# Variants of a minibinder against Chlamydia CT_371

The target is the putative outer membrane protein CT_371 from Chlamydia.

Target sequence: MRLCFILFLLLSPLISEASQHIITVKTIHEIASDILYDDANYWLIFDIDDVLFEGAEALSHSAWFERSIQGMRALGTSEQEAWDTLYPDWLSIQRQGSIKQIETAIPLLITKVQNQNKIVFAYSERKVCAQDVTLEQLAKINLSFEKANLPYTSLPSNICFTKGVLFGSEIHKGPGLQRFLDAQPSLPEKVIYIDNEKYNVLRIGEVCKQKNIPYLGIVYTASKYHPPIYLPDIARIQYLYRQKLISNEAAALLSRHRLDK

Starting binder sequence: DEFSEAEFEEGMKLIFNLLKLYDQAFNEAGLKKLQKELEKIKKFVKRTGKPGAEIFKALAKDILNDARSKGPAGAKPAAAFQKFIEDIEA

The two are predicted to dock like this:
């Protein structure tokens, strides 16, 4: 009897906690093999903004929205109030704006993982009212997450899972995925998460840690190596003429010719 | 190389009208209104020279790209903007 108790104690240290790995990459090519040759039945989850695509105009780019929130906060507005105040304008801008794909290899990777019968979906902080514009934007770059057939009927009204896109309606990532995982009949064997913001990668890691889910977090930095993305003078002109959102090049010409008043 | 005050006001009005009329140009009546506005813009470009040509060519290229992205529904507006660009480059 004491030998069985000693053996049980020796086996207890072998029951390890779920792994947590966080890496930083400049391109999806740096981790594609690690994803494709991972034998776990993982969920592959992508952030949308600045991972799958970015706004093509200064006004439609996430940098404008983020800096506008920062400006309102500097004047004493709470982060939540600033976000809610700017959101109608941001949504109208997204409906009009053009997008640029960050890397053409990402859709190819997604297709390959889906062909392995693994769950691939997108997770966005965007509000549920942005569903239609977001799905339209994904369709413009030939992306569909509809194969991610997961339950979603028990979600709060401010969170939705539509055609494989989880909309968190949240300033900071984490709570949306927590609620989505709570609604699942079973947890995934592993989560692989790709986001351009290290803070979000760490937050999702904490969600996975609390649920004892093995985690690979990928800080994806490709979008940081583009030409300047915050152009406030260009964005002002685009806002002036926002009936049809014009290009950065056209706005610069309007500024040069003083048609910006 | 600069617009007069009257040319600034006219140019801004033409830009606002162009963008508004393009949004409505996906039927026959709206397309005709757009084409009339494009003729007014050609006259403005002729009067103002290089600055007018640069601005309206850049705007027309943006709109042409958008119209082409709409597939068959955008074909007629796209053709109107393609012709406009050719006319002001001639």
């Amino acid at each position: 009897m004491r030998l069985c108790f000693i053996l049980f104690l020796l086996l207890s240290p072998l029951i390890s906690e779920a792994s947590q790995h966080i890496i930083t990459v400049k391109t999806i090519h740096e981790i594609a093999s690690d994803i494709l040759y991972d034998d776990a039945n993982y969920w592959l989850i992508f952030d949308i903004d600045d991972v799958l695509f970015e706004g093509a105009e200064a006004l439609s780019h996430s940098a404008w929205f983020e800096r506008s929130i920062q400006g309102m906060r500097a004047l004493g507005t709470s982060e939540q109030e600033a976000w809610d105040t700017l959101y109608p304008d941001w949504l109208s801008i997204q409906r009009q704006g053009s997008i640029k794909q960050i890397e053409t290899a990402i859709p190819l990777l997604i297709t390959k993982v889906q062909n392995q019968n693994k769950i691939v979906f997108a997770y966005s902080e965007r509000k549920v009212c942005a569903q239609d514009v977001t799905l339209e934007q994904l369709a413009k770059i030939n992306l569909s997450f509809e194969k991610a057939n997961l339950p979603y009927t028990s979600l709060p009204s401010n969170i939705c899972f539509t055609k494989g896109v989880l909309f968190g309606s949240e300033i900071h990532k984490g709570p949306g995925l927590q609620r989505f995982l709570d609604a699942q009949p079973s947890l995934p064997e592993k989560v692989i998460y790709i986001d351009n913001e290290k803070y979000n990668v760490l937050r999702i890691g904490e969600v996975c840690k609390q649920k004892n889910i093995p985690y690979l977090g990928i800080v994806y930095t490709a979008s940081k190596y583009h030409p300047p993305i915050y152009l406030p003078d260009i964005a002002r002109i685009q806002y002036l003429y926002r009936q049809k959102l014009i290009s950065n090049e056209a706005a610069a010409l309007l500024s040069r010719h003083r048609l910006d008043k | 190389d600069e617009f007069s005050e009257a040319e600034f006001e006219e140019g801004m009005k033409l830009i606002f009208n162009l963008l508004k009329l393009y949004d409505q140009a996906f039927n026959e009546a709206g397309l005709k209104k757009l084409q009339k506005e494009l003729e007014k813009i050609k006259k403005f470009v002729k009067r103002t020279g290089k600055p007018g040509a640069e601005i309206f060519k850049a705007l027309a290229k943006d709109i042409l790209n958008d119209a082409r992205s709409k597939g068959p529904a955008g074909a007629k507006p796209a053709a109107a903007f393609q012709k406009f660009i050719e006319d002001i480059e001639a």

All structures and outcomes here are computed predictions, and none has been tested by experiment.

## 1. A58S

The starting binder is the first template, the design to beat. How does it fare with A58S in helix 3?

Result: The calculation strongly disfavors this mutant. Binder A58 rests against target A250, whereas the serine version cannot be placed reliably on the target. A hydroxyl group is probably costly to bury in this small nonpolar contact.

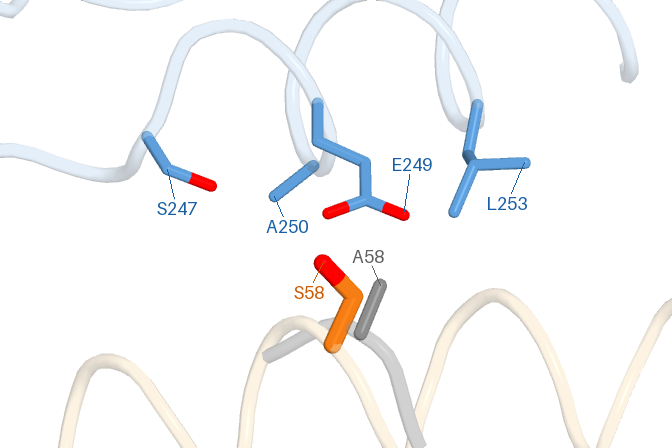
Binder mutation A58S, with the old side chain in gray, the new one in orange, and target S247, E249, A250 and L253 in blue. Only one of the repeated predictions is pictured each time, with dashes for its possible hydrogen bonds; the text goes by what most predictions agree on, which may be fewer bonds.

## 2. F3L

What does F3L do in the binder's N-terminal loop?

Result: It is heavily disfavored, so the template is unchanged. Binder F3 lies against target H257 and L259, and with leucine no dependable binding arrangement emerges. The smaller side chain may be a poor substitute for the broad, flat ring.

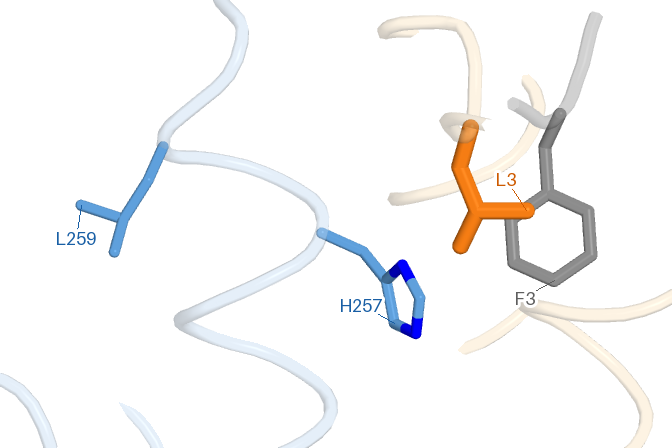
Binder mutation F3L beside target H257 and L259.

## 3. D23N

What follows when D23N removes a negative charge from binder helix 1?

Result: The mutant is strongly favored by the calculation and becomes the template. Binder D23 has no consistent partner, but N23 hydrogen bonds to the backbone of target Q243. An amide can donate a hydrogen bond where a carboxylate cannot, which plausibly explains the gain. Elsewhere, binder E54 now touches target L253, while binder D66 loses its salt bridge to target K244.

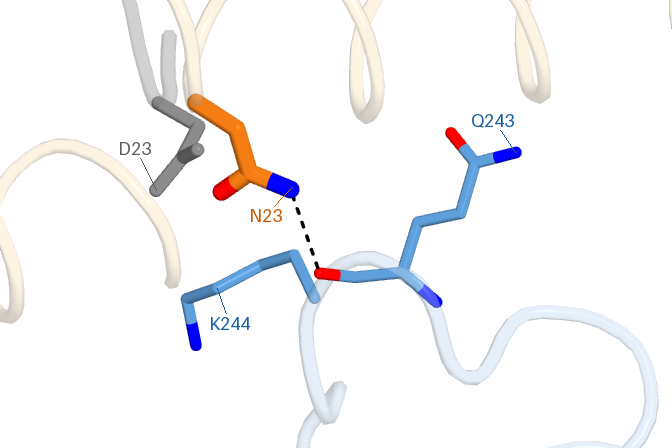
Binder mutation D23N with target Q243 and K244.

## 4. F3L

How does the loop mutation F3L fare now that the template carries N23?

Result: It is disfavored, and F3 stays. Binder L3 still reaches target L259 but not H257, and binder E54 parts from target L253. The penalty is smaller than in mutant 2, perhaps because N23 helps hold the binder in place.

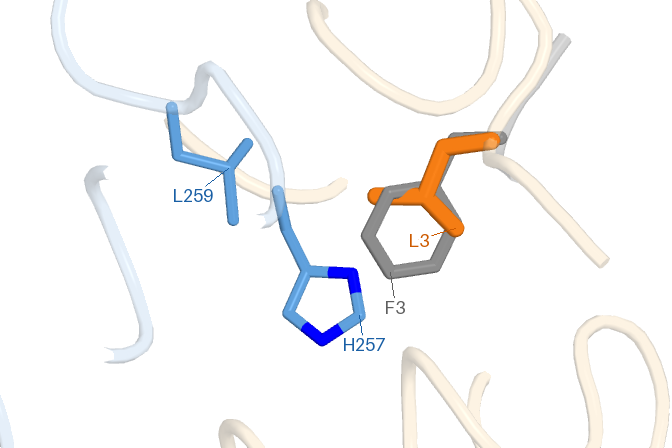
Binder mutation F3L near target H257 and L259.

## 5. N17Q

What is the effect of N17Q, which lengthens an amide side chain in binder helix 1?

Result: The calculation is essentially indifferent, and the template keeps N17. Neither side chain engages the target consistently. Binder E54 loses its contact with target L253 and its salt bridge to target R256, suggesting that neither is essential.

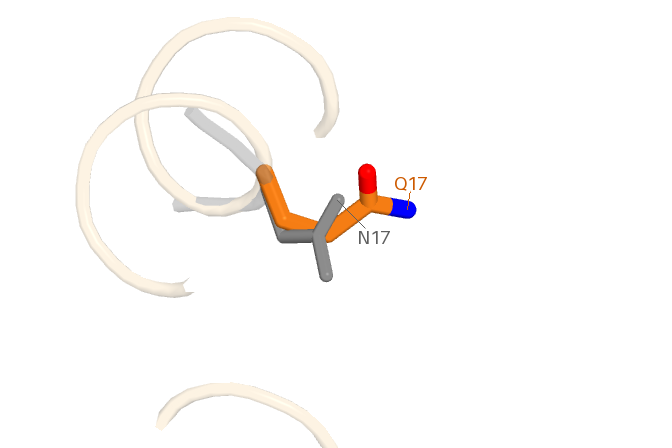
Binder mutation N17Q, with no target residue near enough to be drawn.

## 6. D62T

How does the template respond to D62T in helix 3?

Result: This mutant is disfavored by a wide margin and is set aside. Binder D62 sits against target S247 and hydrogen bonds to both its backbone and its side chain. With threonine, the binder's placement becomes uncertain. A carboxylate can accept hydrogen bonds through both oxygens, an arrangement that threonine's lone hydroxyl probably cannot reproduce.

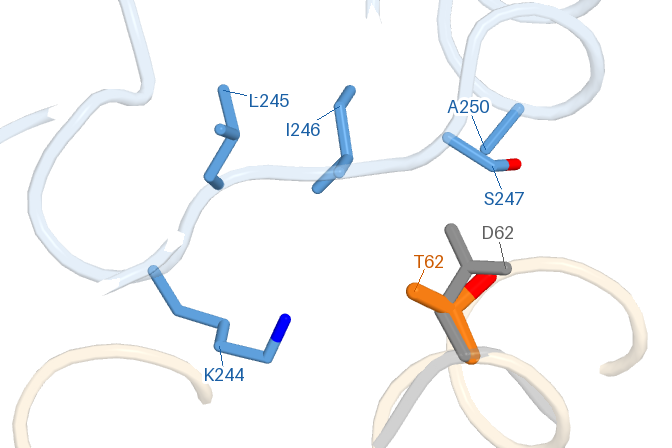
The D62T mutant laid onto the template's pose, with target K244, L245, I246, S247 and A250.

## 7. M12W and A58I

What happens when M12W in helix 1 and A58I in helix 3 both add bulk to the binder?

Result: The calculation strongly disfavors the pair, and neither is kept. Binder M12 touches target L259, whereas W12 lies against target L240 and Y241. Binder I58 retains alanine's contact with target A250 and adds E249 and L253, while binder E54 loses touch with L253. The larger side chains may disturb the fit despite their new contacts, but the blame cannot be assigned to either alone.

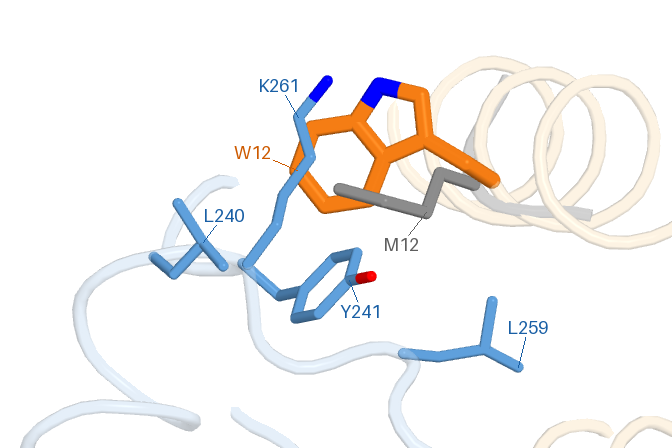
Binder mutation M12W among target L240, Y241, L259 and K261.

## 8. M12R and N23D

How does the binder fare with M12R and N23D together in helix 1?

Result: The combination is sharply disfavored, leaving the template as it is. Binder R12 only grazes target Y241, R258, L259 and K261, in place of methionine's packing against L259. Binder D23 lacks the hydrogen bond to target Q243. A salt bridge forms between binder E2 and target R258, while that between binder E54 and target R256 breaks. Mutant 3 makes N23D a suspect, though this pair alone cannot establish the cause.

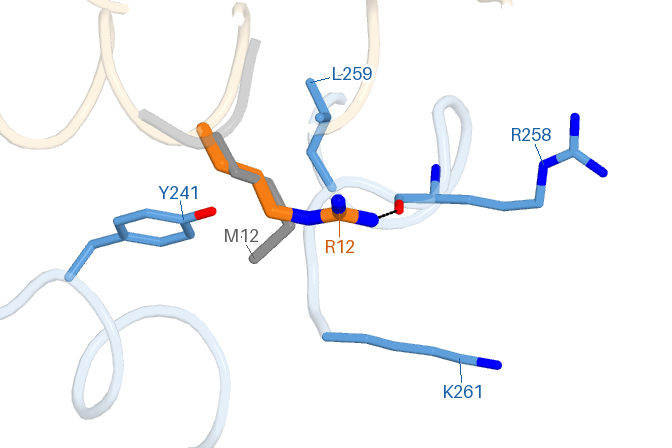
Binder mutation M12R with target Y241, R258, L259 and K261.

## 9. F8Y

What comes of F8Y, which adds a hydroxyl to a ring in binder helix 1?

Result: It is neither favored nor disfavored, so F8 remains. Either ring lies against target R258. Binder F3 loses its contacts with target H257 and L259, and binder E54 its salt bridge to target R256. Given the cost of F3L, the contacts do not explain why this is tolerated.

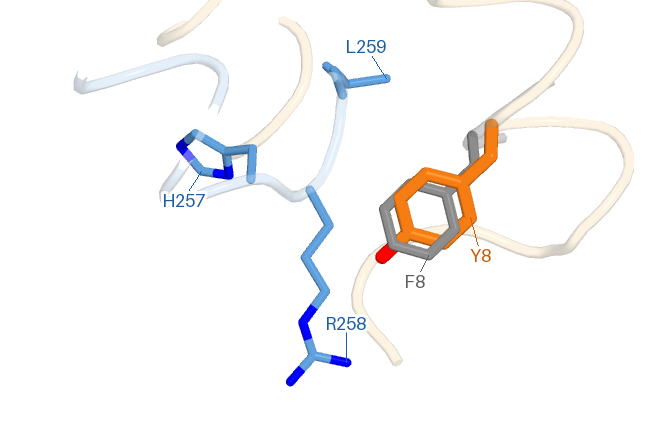
Binder mutation F8Y beside target H257, R258 and L259.

## 10. I15L

I15L moves a side-chain branch in binder helix 1. How does this isomer compare?

Result: The calculation disfavors it strongly, and it is not carried forward. Binder I15 nestles against target Y241 and L259, but the leucine version yields no trustworthy model of the complex. Since size and nonpolar character hardly change, shape is the likely cause: isoleucine branches at the beta carbon, leucine one carbon farther out.

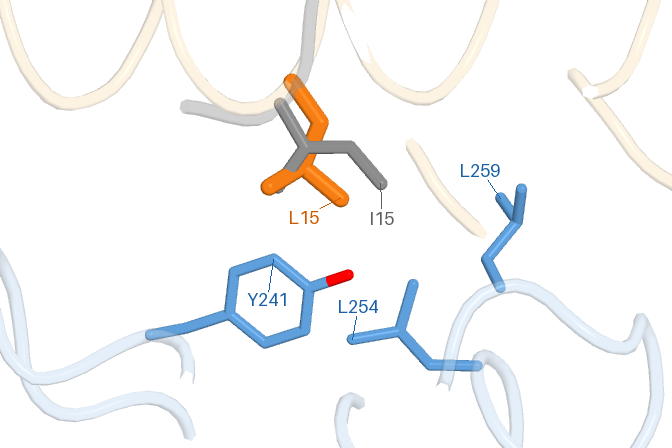
Binder mutation I15L with target Y241, L254 and L259.

## 11. M12R

What does M12R do by itself in binder helix 1?

Result: The calculation rates it about level with the template, which keeps M12. Binder R12 touches target L259 as methionine does, presumably through the nonpolar stretch of its side chain. This points to N23D as the main liability in mutant 8.

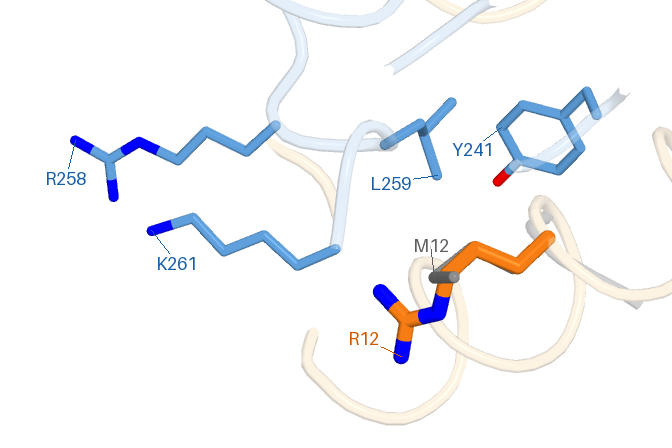
Binder mutation M12R near target Y241, R258, L259 and K261.

## 12. D66Q

What happens when D66Q replaces an acid with a longer amide in binder helix 3?

Result: The mutation is disfavored by the calculation, and D66 stays. Both side chains lie against target K244, and binder I63 now touches that lysine too, so lost contacts do not explain the outcome. Aspartate may offer a useful charge attraction, even though it forms no steady salt bridge in this template.

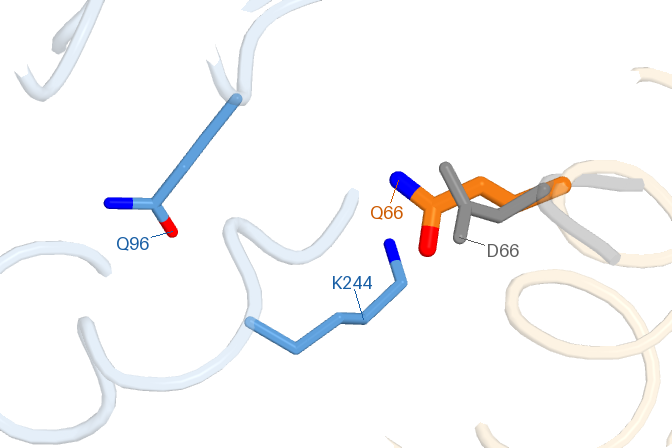
Binder mutation D66Q with target Q96 and K244.

## 13. K20I

How does K20I, a charged-to-nonpolar swap in binder helix 1, turn out?

Result: It is heavily disfavored, so the template retains K20. This lysine leans on target Q243 and hydrogen bonds to it through the binder's backbone. The mutant has no well-defined position on the target. Isoleucine has the same backbone groups, so the trouble may lie in its stiff, branched shape or the lost charge.

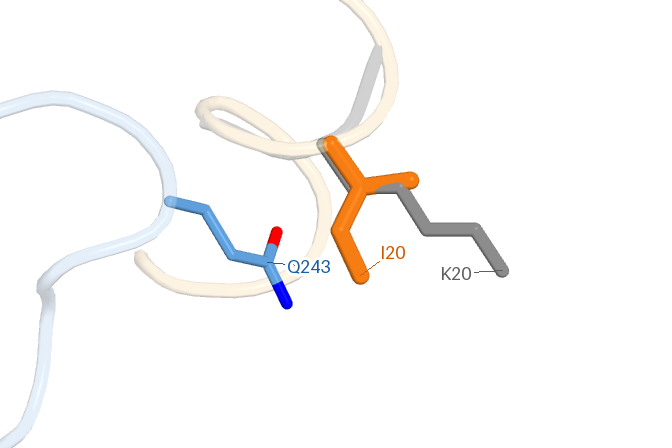
The K20I mutant laid onto the template's pose, with target Q243.

## 14. I15V and I63L

What is the joint effect of I15V in binder helix 1 and I63L in helix 3?

Result: The calculation favors the pair, and this mutant becomes the template. Binder V15 keeps the contact with target Y241 but gives up L259. Binder L63 meets target K244, whereas I63 has no steady partner. Binder I55 gains contact with target L253, and binder L59 with target A250. The salt bridge from binder D66 to target K244 returns, while that from binder E54 to target R256 disappears.

Valine preserves the beta branch missing in mutant 10, and helix 3 may now sit more snugly. Neither mutation is tested alone, so the credit belongs to the pair.

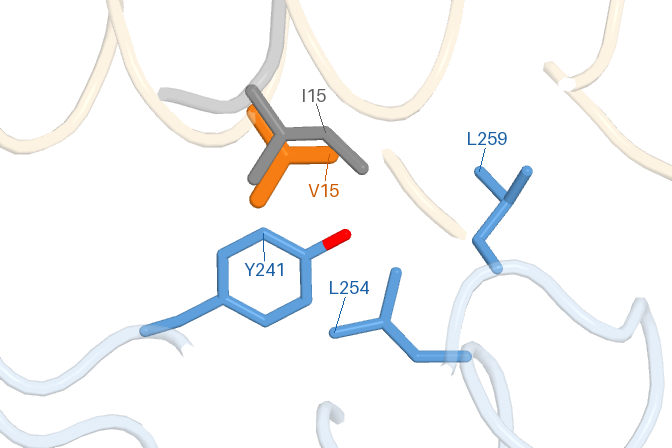
Binder mutation I15V with target Y241, L254 and L259.

## 15. F8R

How does this template respond to F8R in helix 1?

Result: The calculation shows no clear preference, and F8 is retained. Binder R8 lies against target R258 and L259, just as phenylalanine does. Together with F8Y, this suggests that reach matters more here than an aromatic ring.

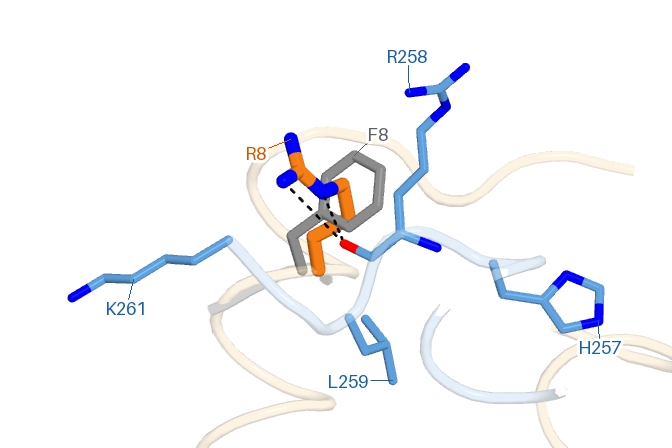
Binder mutation F8R beside target H257, R258, L259 and K261.

## What the target wants from a binder

The best design is mutant 14, which carries I15V, D23N and I63L. It is strongly favored over the start, and its interface is predicted with confidence.

Final binder sequence: DEFSEAEFEEGMKLVFNLLKLYNQAFNEAGLKKLQKELEKIKKFVKRTGKPGAEIFKALAKDLLNDARSKGPAGAKPAAAFQKFIEDIEA

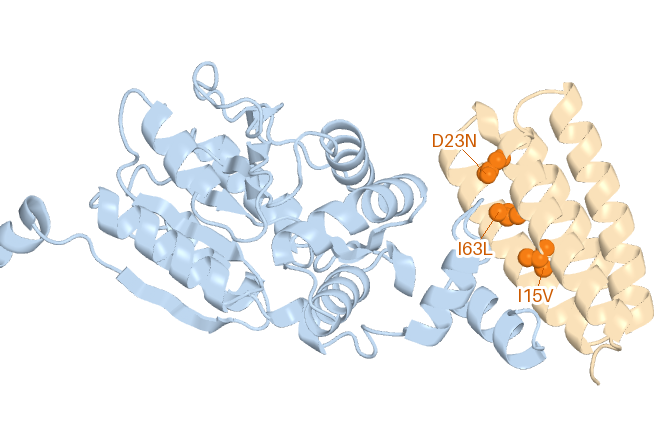
The final complex, with the target in pale blue, the binder in pale orange, and side chains that differ from the start as orange spheres.

The predictions favor a nonpolar core in which binder V15, L19, I55, A58 and L59 cover target Y241, I246, A250, L253 and L254. Binder F3, F8, M12, P51 and E54 extend the interface along target H257 to K261. Phenylalanine is preferred to leucine at binder position 3, position 15 appears to need a beta-branched side chain, and positions 8 and 12 each tolerate arginine.

Among polar contacts, the predictions favor an amide at binder 23 for the backbone of target Q243, and aspartates at binder 62 and 66 for target S247 and K244, respectively. Binder Y22 and L63 also flank that lysine.

They argue against serine at binder 58, leucine at 15, isoleucine at 20, aspartate at 23, threonine at 62, glutamine at 66, and added bulk at 12 and 58 together. Even conservative substitutions can carry a large predicted cost on this surface.